A nanobody on a tetratricopeptide repeat surface

The surface this nanobody covered was a patch of helices and connecting loops, with small nonpolar side chains lying among glutamates and arginines. It belonged to a tetratricopeptide repeat group 5 domain-containing protein. All structures and binding outcomes here were computed, and none came from an experiment.

Target: MTTPEWEARLAAVWASIDERDATDFRQAITDVTAELPDGDPDGTFERAAAFDSTGSSDLAIPLYERALAAGLTGERRRRAVIQMASSLRNLGRSPESVALLTVELAAGSDHLDDAVKTVLALALTDVGREREAVAIAVGALARHLPRYQRSMANYARLLVESDIEEEPESPMRTLSPSHPDPSAEV

Starting nanobody: QVQLQESGGGLVQAGGSLRLSCAVSGSFFKVLFYDWYRQAPGKQRELVASLGVLGFTDYADSVKGRFTITRDNAKNTVYLQMNSLKPEDTAVYYCHALVVFTRGPLSSEDYWGQGTQVTVSS

Backbone model:
């Protein structure tokens, strides 16, 4: 667990990103994260983010994976998934991005949910699933509209619901799916 | 490694029904998407039905209302229920899956079945 003092030093290094070249910035992040124990997931995350922010998405991805495997938690965990998914897209690995973000979308709810949905929509487009991409993007946008929130959320949902061929002889049915088939794992 | 095995093809009279199955076998994977394609002699392979991560299904116009794609995640199996079959549905049907591996470094791969023949006689 990091301290407020360490977080303040880290923030100062991040604030300097435009004042340093990429190698100097990554070294400054390495130096401040070296204050943490070897393998610390927060330190590993910050080193990954430094590569990502300085144009080296290919080097960031293994570090994001390591940070997550080391038990990264909290907002950094959410950011690691989102940022790794975006880096995967940048490298033409959009199927892996979709897989990560689909799992993450099912995992919880916080202020980053719309970031998850936005990157997922972009990645779905890259793999040729544009209707699903529009559904997730419009669904995420709906609650931010000044009006039409309910109708737009409904239209987004209907884009991905199949036409259901109802049996004409059963006008009322009670369906009780005891074992729903989860599709969230990717 | 992952393998796809199609079954359920055969000869059927016009107006009849068939159910194709495609079982995906292997270890430490998840299927991201399932598709069914078909190829009639002398024609290009065409998408018939697809099933995406969000549960979206899509169908070629020529099969809408007659074909239904479904899945059983416990068996890693996708199905194509084909009703009201017409002679123009005669083709080799191919299963396609995009797979993400759940052990080791994150990676993905496309897999195709060998195809199963569907013949609709008049």
């Amino acid at each position: 667990m990091t301290t407020p003092e360490w977080e303040a030093r880290l923030a100062a290094v991040w604030a300097s990103i435009d004042e340093r070249d990429a190698t100097d910035f990554r070294q400054a992040i390495t130096d401040v994260t070296a204050e943490l124990p070897d393998g610390d997931p927060d330190g590993t995350f910050e080193r990954a983010a430094a590569f990502d922010s300085t144009g080296s998405s290919d080097l960031a991805i293994p570090l994001y994976e390591r940070a997550l495997a080391a038990g990264l938690t909290g907002e950094r965990r959410r950011r690691a998934v989102i940022q790794m998914a975006s880096s995967l897209r940048n490298l033409g690995r959009s199927p892996e991005s979709v897989a990560l973000l689909t799992v993450e979308l099912a995992a919880g709810s916080d202020h980053l949910d719309d970031a998850v949905k936005t990157v997922l929509a972009l990645a779905l487009t890259d793999v040729g699933r544009e209707r699903e991409a529009v559904a997730i993007a419009v669904g995420a946008l709906a609650r931010h509209l000044p009006r039409y929130q309910r109708s737009m959320a409904n239209y987004a949902r209907l884009l991905v619901e199949s036409d259901i061929e109802e049996e004409p002889e059963s006008p009322m049915r009670t369906l009780s799916p005891s074992h729903p088939d989860p599709s969230a794992e990717v | 490694q992952v393998q796809l095995q199609e079954s359920g093809g055969g000869l059927v009279q016009a107006g009849g029904s068939l159910r194709l199955s495609c079982a995906v076998s292997g270890s430490f994977f998840k299927v991201l998407f399932y598709d069914w394609y078909r190829q009639a002699p002398g024609k290009q392979r065409e998408l018939v039905a697809s099933l995406g991560v969000l549960g979206f299904t899509d169908y070629a116009d020529s099969v809408k209302g007659r074909f239904t794609i479904t899945r059983d995640n416990a068996k890693n199996t996708v199905y194509l229920q084909m009703n009201s079959l017409k002679p123009e549905d005669t083709a080799v049907y191919y299963c396609h899956a995009l797979v993400v591996f759940t052990r080791g470094p994150l990676s993905s791969e496309d897999y195709w079945g060998q195809g199963t023949q569907v013949t609709v006689s008049s």

Residues were numbered sequentially along each chain, without antibody numbering. At the start, the binder's CDR1 loop lay against target P95, V98, V127 and R129, its CDR2 loop gathered around target E132, and its CDR3 loop covered target E96, A99 and L100. Every replacement was made in the binder, on the best design so far.

The first variant combined D35→N, G52→D and L106→K, and was predicted to be harmful. It yielded no reliable binding position. D35 had formed a salt bridge with target R129, G52 had grazed target E132, and L106 had rested on target E96 and L100. Losing the bridge, putting an acid near a glutamate or charging a nonpolar contact could each have been responsible.

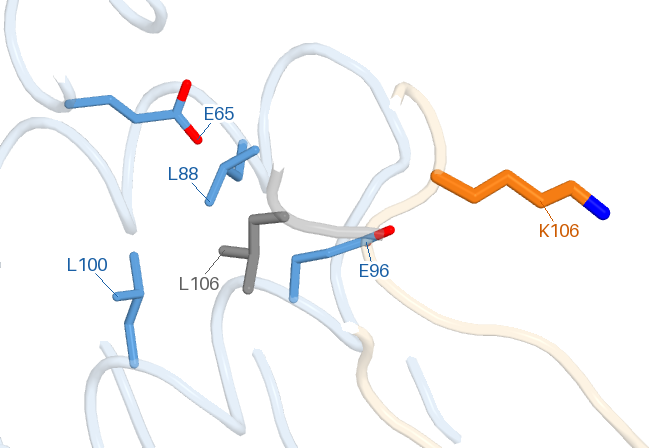
L106→K overlaid on the earlier pose near target E65, L88, E96 and L100, with the old side chain gray, the new one orange and the target's residues blue. In every panel, a dashed line is a polar contact in that particular model; a bond that most other predictions lack is treated as absent in the text.

D110→H alone was predicted to be harmful. The model could not place this variant with confidence, yet D110, in CDR3, had made no lasting contact with the target, so the contacts offered no explanation.

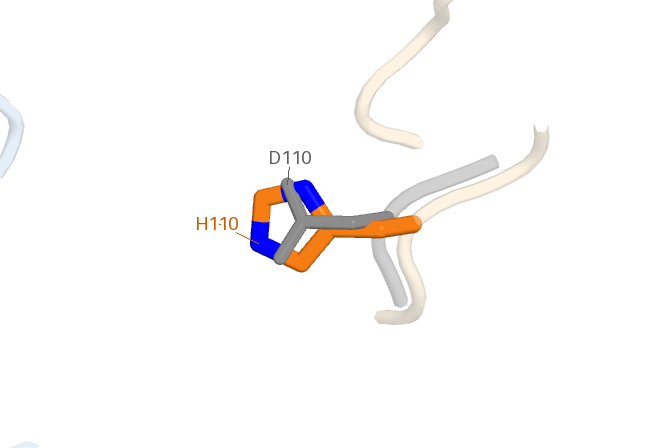
D110→H, with no target residue close enough to draw.

Together, L32→F, D35→N and V53→F were predicted to be harmful, and left the binding position uncertain. L32 had sat against target P95, V98 and V186, and the backbone of V53 had hydrogen bonded to target E132. The bulky rings may have crowded these sites, though the acid facing target R129 was removed too.

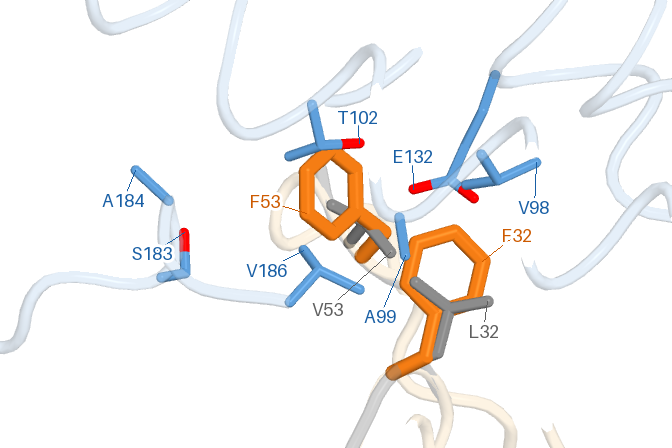
V53→F and L32→F overlaid on the earlier pose near target V98, A99, T102, E132 and V186.

The combination of K30→L, D58→K and D110→H was predicted to be helpful and became the best design so far. Position 30 left V186, at the target's chain end, for target A99, a natural nonpolar partner for leucine. K58 brushed target G128 and R129, while H110 made no steady contact. The binder shifted, bringing its L54 onto target I136 and its V100 onto target P95 and E96. It gave up the D35 salt bridge and the backbone hydrogen bonds from V53 and L54 to target E132. Better nonpolar packing may have outweighed those losses, but no single replacement could be credited.

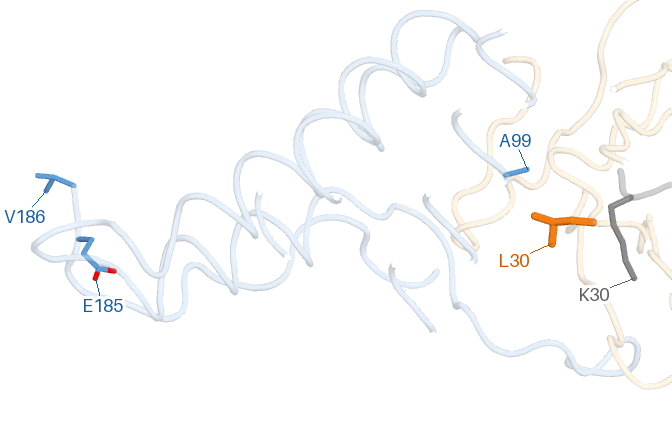
K30→L with target A99, E185 and V186.

A variant carrying F33→Y, G52→E and S107→Y was predicted to be very harmful. No dependable pose emerged. F33 had leaned on target V127 and R129, while G52 had only skimmed target R129 and E132, and S107 target E96. Every replacement added bulk, so crowding was one possible cause.

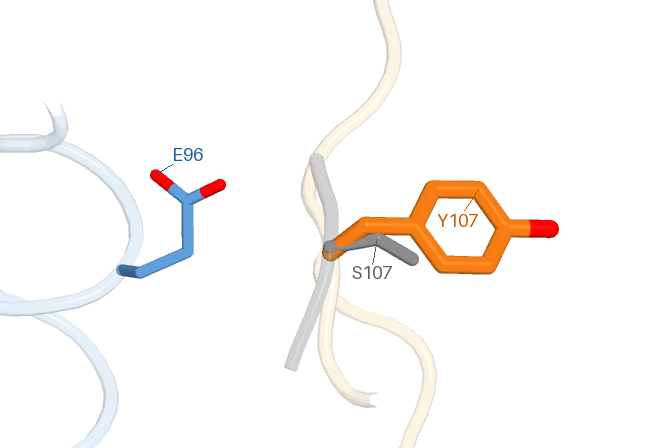
S107→Y overlaid on the earlier pose beside target E96.

By itself, F33→E was predicted to be strongly harmful, and the binder's placement became unclear. A glutamate might have paired with target R129, but it removed the nonpolar surface that had covered both that arginine and target V127. This CDR1 position appeared to need a hydrophobic side chain more than an opposite charge.

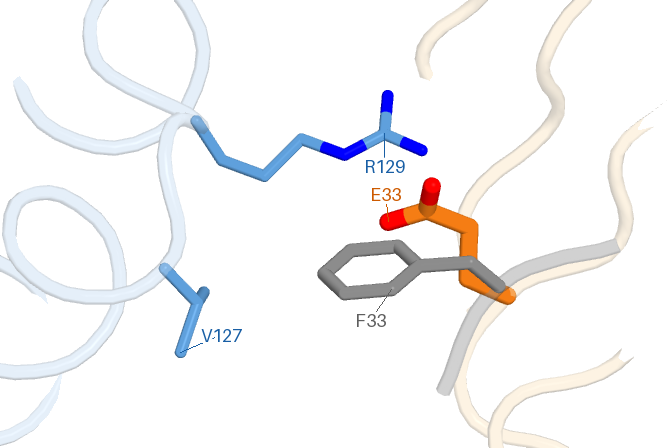
F33→E overlaid on the earlier pose beside target V127 and R129.

L32→I, also in CDR1, was predicted to be helpful and was carried forward. Leucine had touched target P95, V98 and A99, and isoleucine kept V98 and A99 as the pose shifted and binder F33 slipped off target V127. The contacts did not account for the gain, although a side chain branching nearer the backbone may have fitted this helix better.

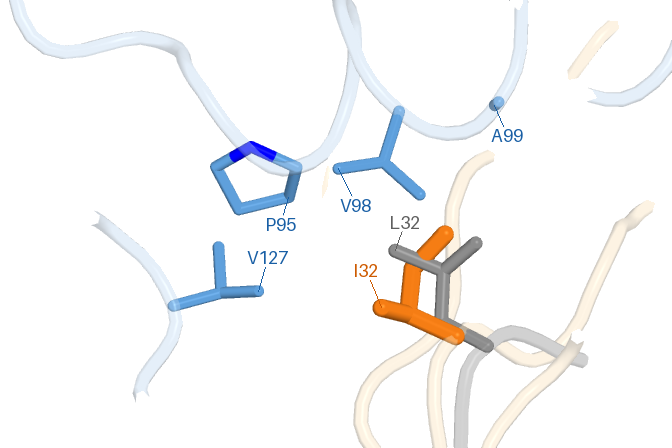
L32→I with target P95, V98, A99 and V127.

In CDR2, G52→L was predicted to be severely harmful. Where glycine had hardly reached the target, leucine pressed against target L124, R129 and E132. However, binder L54 moved from target I136 to L120, and binder F56 lost a backbone hydrogen bond it had by then formed with target R129. Filling this space seemed to displace useful neighbors, consistent with the poor showing of the mixed variants that put aspartate or glutamate here.

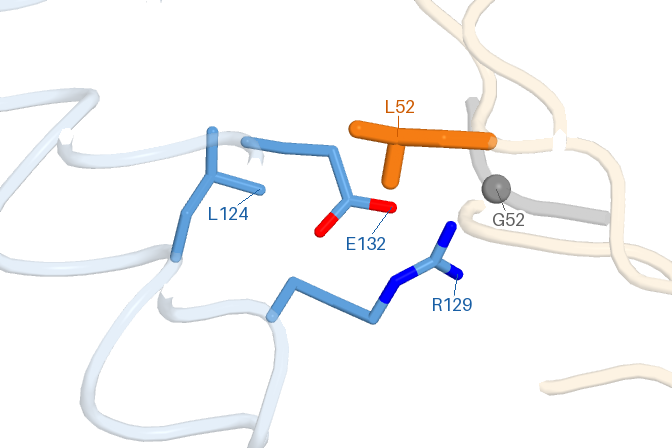
G52→L with target L124, R129 and E132.

S108→R was predicted to be very harmful, with no trustworthy pose to inspect. This CDR3 serine had nestled against target P95 and hydrogen bonded to target E96 through both backbone and side chain. Arginine offered a charge complementary to E96, but was probably too large to preserve that close arrangement.

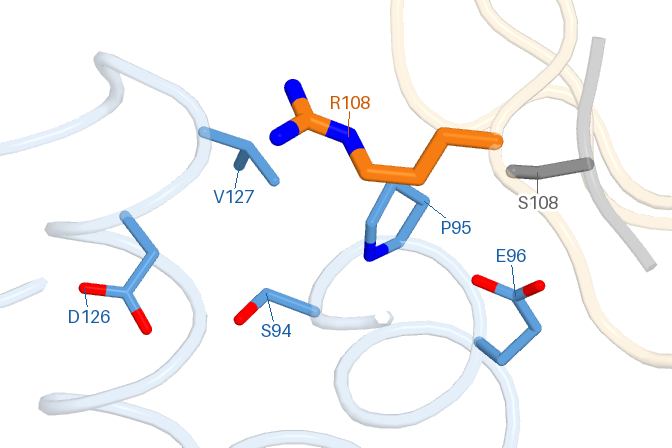
S108→R overlaid on the earlier pose near target S94, P95, E96, D126 and V127.

F56→A, S107→N and S108→R were jointly predicted to be very harmful. The binder found no convincing position. Alanine removed a ring that had lain across target R131, E132 and V160, while S107 had only grazed target E96. Since S108→R had been damaging alone, this said little about its companions.

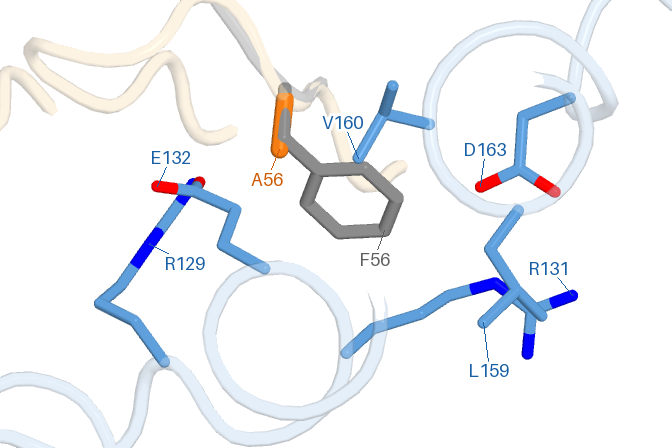
F56→A overlaid on the earlier pose near target R129, R131, E132 and V160.

F33→I was predicted to be helpful, giving a new best design so far. The phenylalanine had been left touching only target R129, and isoleucine kept that contact while regaining target V127. Unlike glutamate, it preserved the position's hydrophobic character, and its compact shape apparently suited the shifted pose.

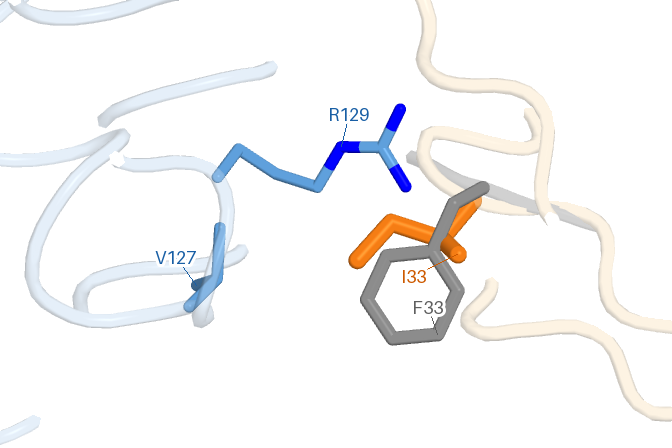
F33→I with target V127 and R129.

Within CDR3, R103→G was predicted to be helpful and was also kept. Neither residue touched the target consistently, so the contacts left the gain unexplained. Glycine may have let the loop turn more easily.

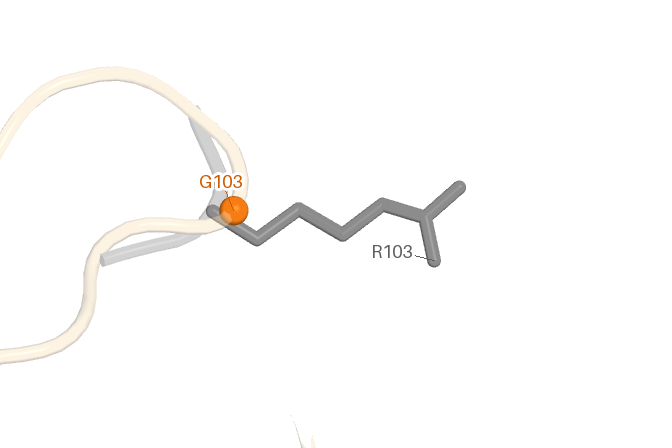
R103→G, with no target residue near enough to show.

L54→Y was predicted to be harmful. The tyrosine retained leucine's contact with target I136, added target L120, L124 and E132, and hydrogen bonded to target T102. But the binder moved, and its V53 came off T102. The larger ring may have won its contacts at the expense of the overall CDR2 fit.

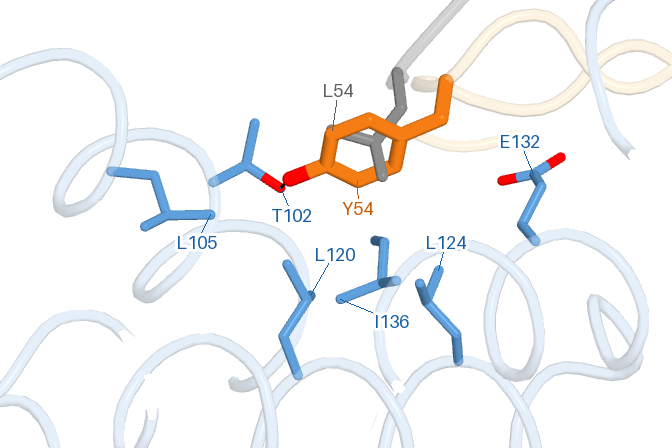
L54→Y with target T102, L120, L124, E132 and I136.

The set of S50→D, F56→K and P105→K was predicted to be highly harmful. D50 turned a hydrogen bond with target R129 into a salt bridge. K56 formed another with target D163, but sat near positively charged target R131 and lacked the backbone bond F56 had made to R129. K105 came close to target R93, also positive. Although binder V53 gained contacts, L30 left target A99, I33 left target V127, and K58 lost a hydrogen bond to the backbone of target G128. Repulsion and lost CDR1 packing plausibly outweighed the new bridges.

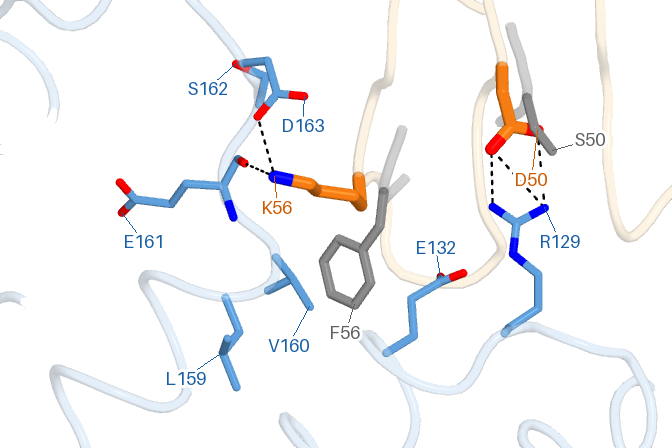
F56→K and S50→D with target R129, E132, V160, E161 and D163.

The replacement S108→T was predicted to be very harmful. It produced no reliable pose, even though threonine retained a hydroxyl like the one serine had offered to target E96. As with arginine, size was a likely cause, suggesting that the space by target P95 could not take even an extra methyl group.

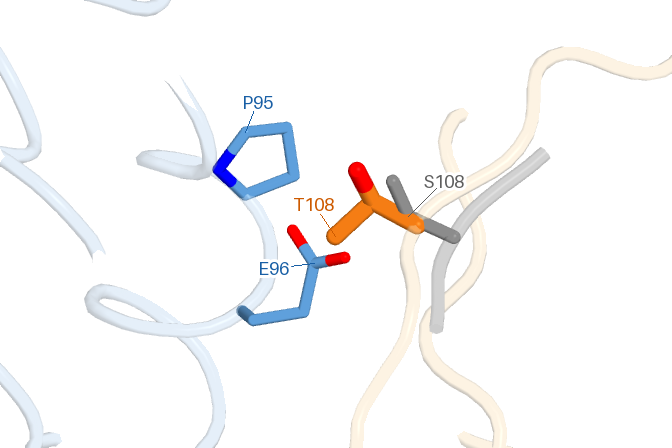
S108→T overlaid on the earlier pose beside target P95 and E96.

T57→Q was predicted to be harmless, ranking about level with the best design so far, and was not kept. This CDR2 position traded a glancing contact with target R129 for equally light ones with target S162 and I164, as might be expected at the rim of an interface.

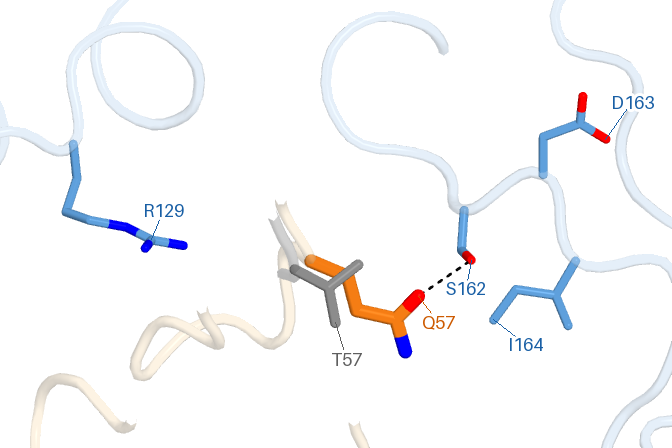
T57→Q with target R129, S162, D163 and I164.

The best design overall carried K30→L, L32→I, F33→I, D58→K, R103→G and D110→H. It was predicted to be far better than the start, with a confidently modelled interface.

Final nanobody: QVQLQESGGGLVQAGGSLRLSCAVSGSFFLVIIYDWYRQAPGKQRELVASLGVLGFTKYADSVKGRFTITRDNAKNTVYLQMNSLKPEDTAVYYCHALVVFTGGPLSSEHYWGQGTQVTVSS

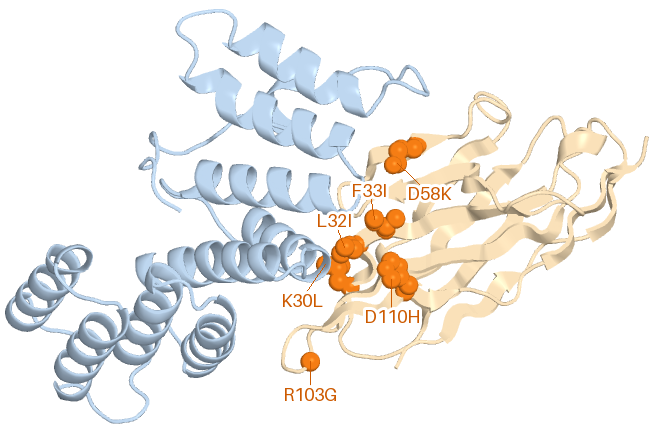
The final complex, with the target pale blue, the binder pale orange and the side chains that differ from the start as orange spheres.

For this target, the predictions favored aliphatic side chains in CDR1, with binder L30 and I32 over the helix bearing target P95, V98 and A99, and I33 against target V127 and R129. In CDR2, they favored glycine at 52 and leucine at 54, facing target I136. Binder V53 covered target T102, F56 covered target E132 and V160, and S50 hydrogen bonded to target R129, though none was varied alone. In CDR3, binder L98, V100 and L106 supplied nonpolar packing along target P95 to L100, and the predictions strongly preferred serine at 108, bonded to target E96. They argued against extra bulk at binder positions 52, 54 and 108, an acid at 33 and, less certainly, lysines near target R93 and R131. Added contacts and salt bridges brought no predicted benefit in the variants where neighboring residues lost their fit.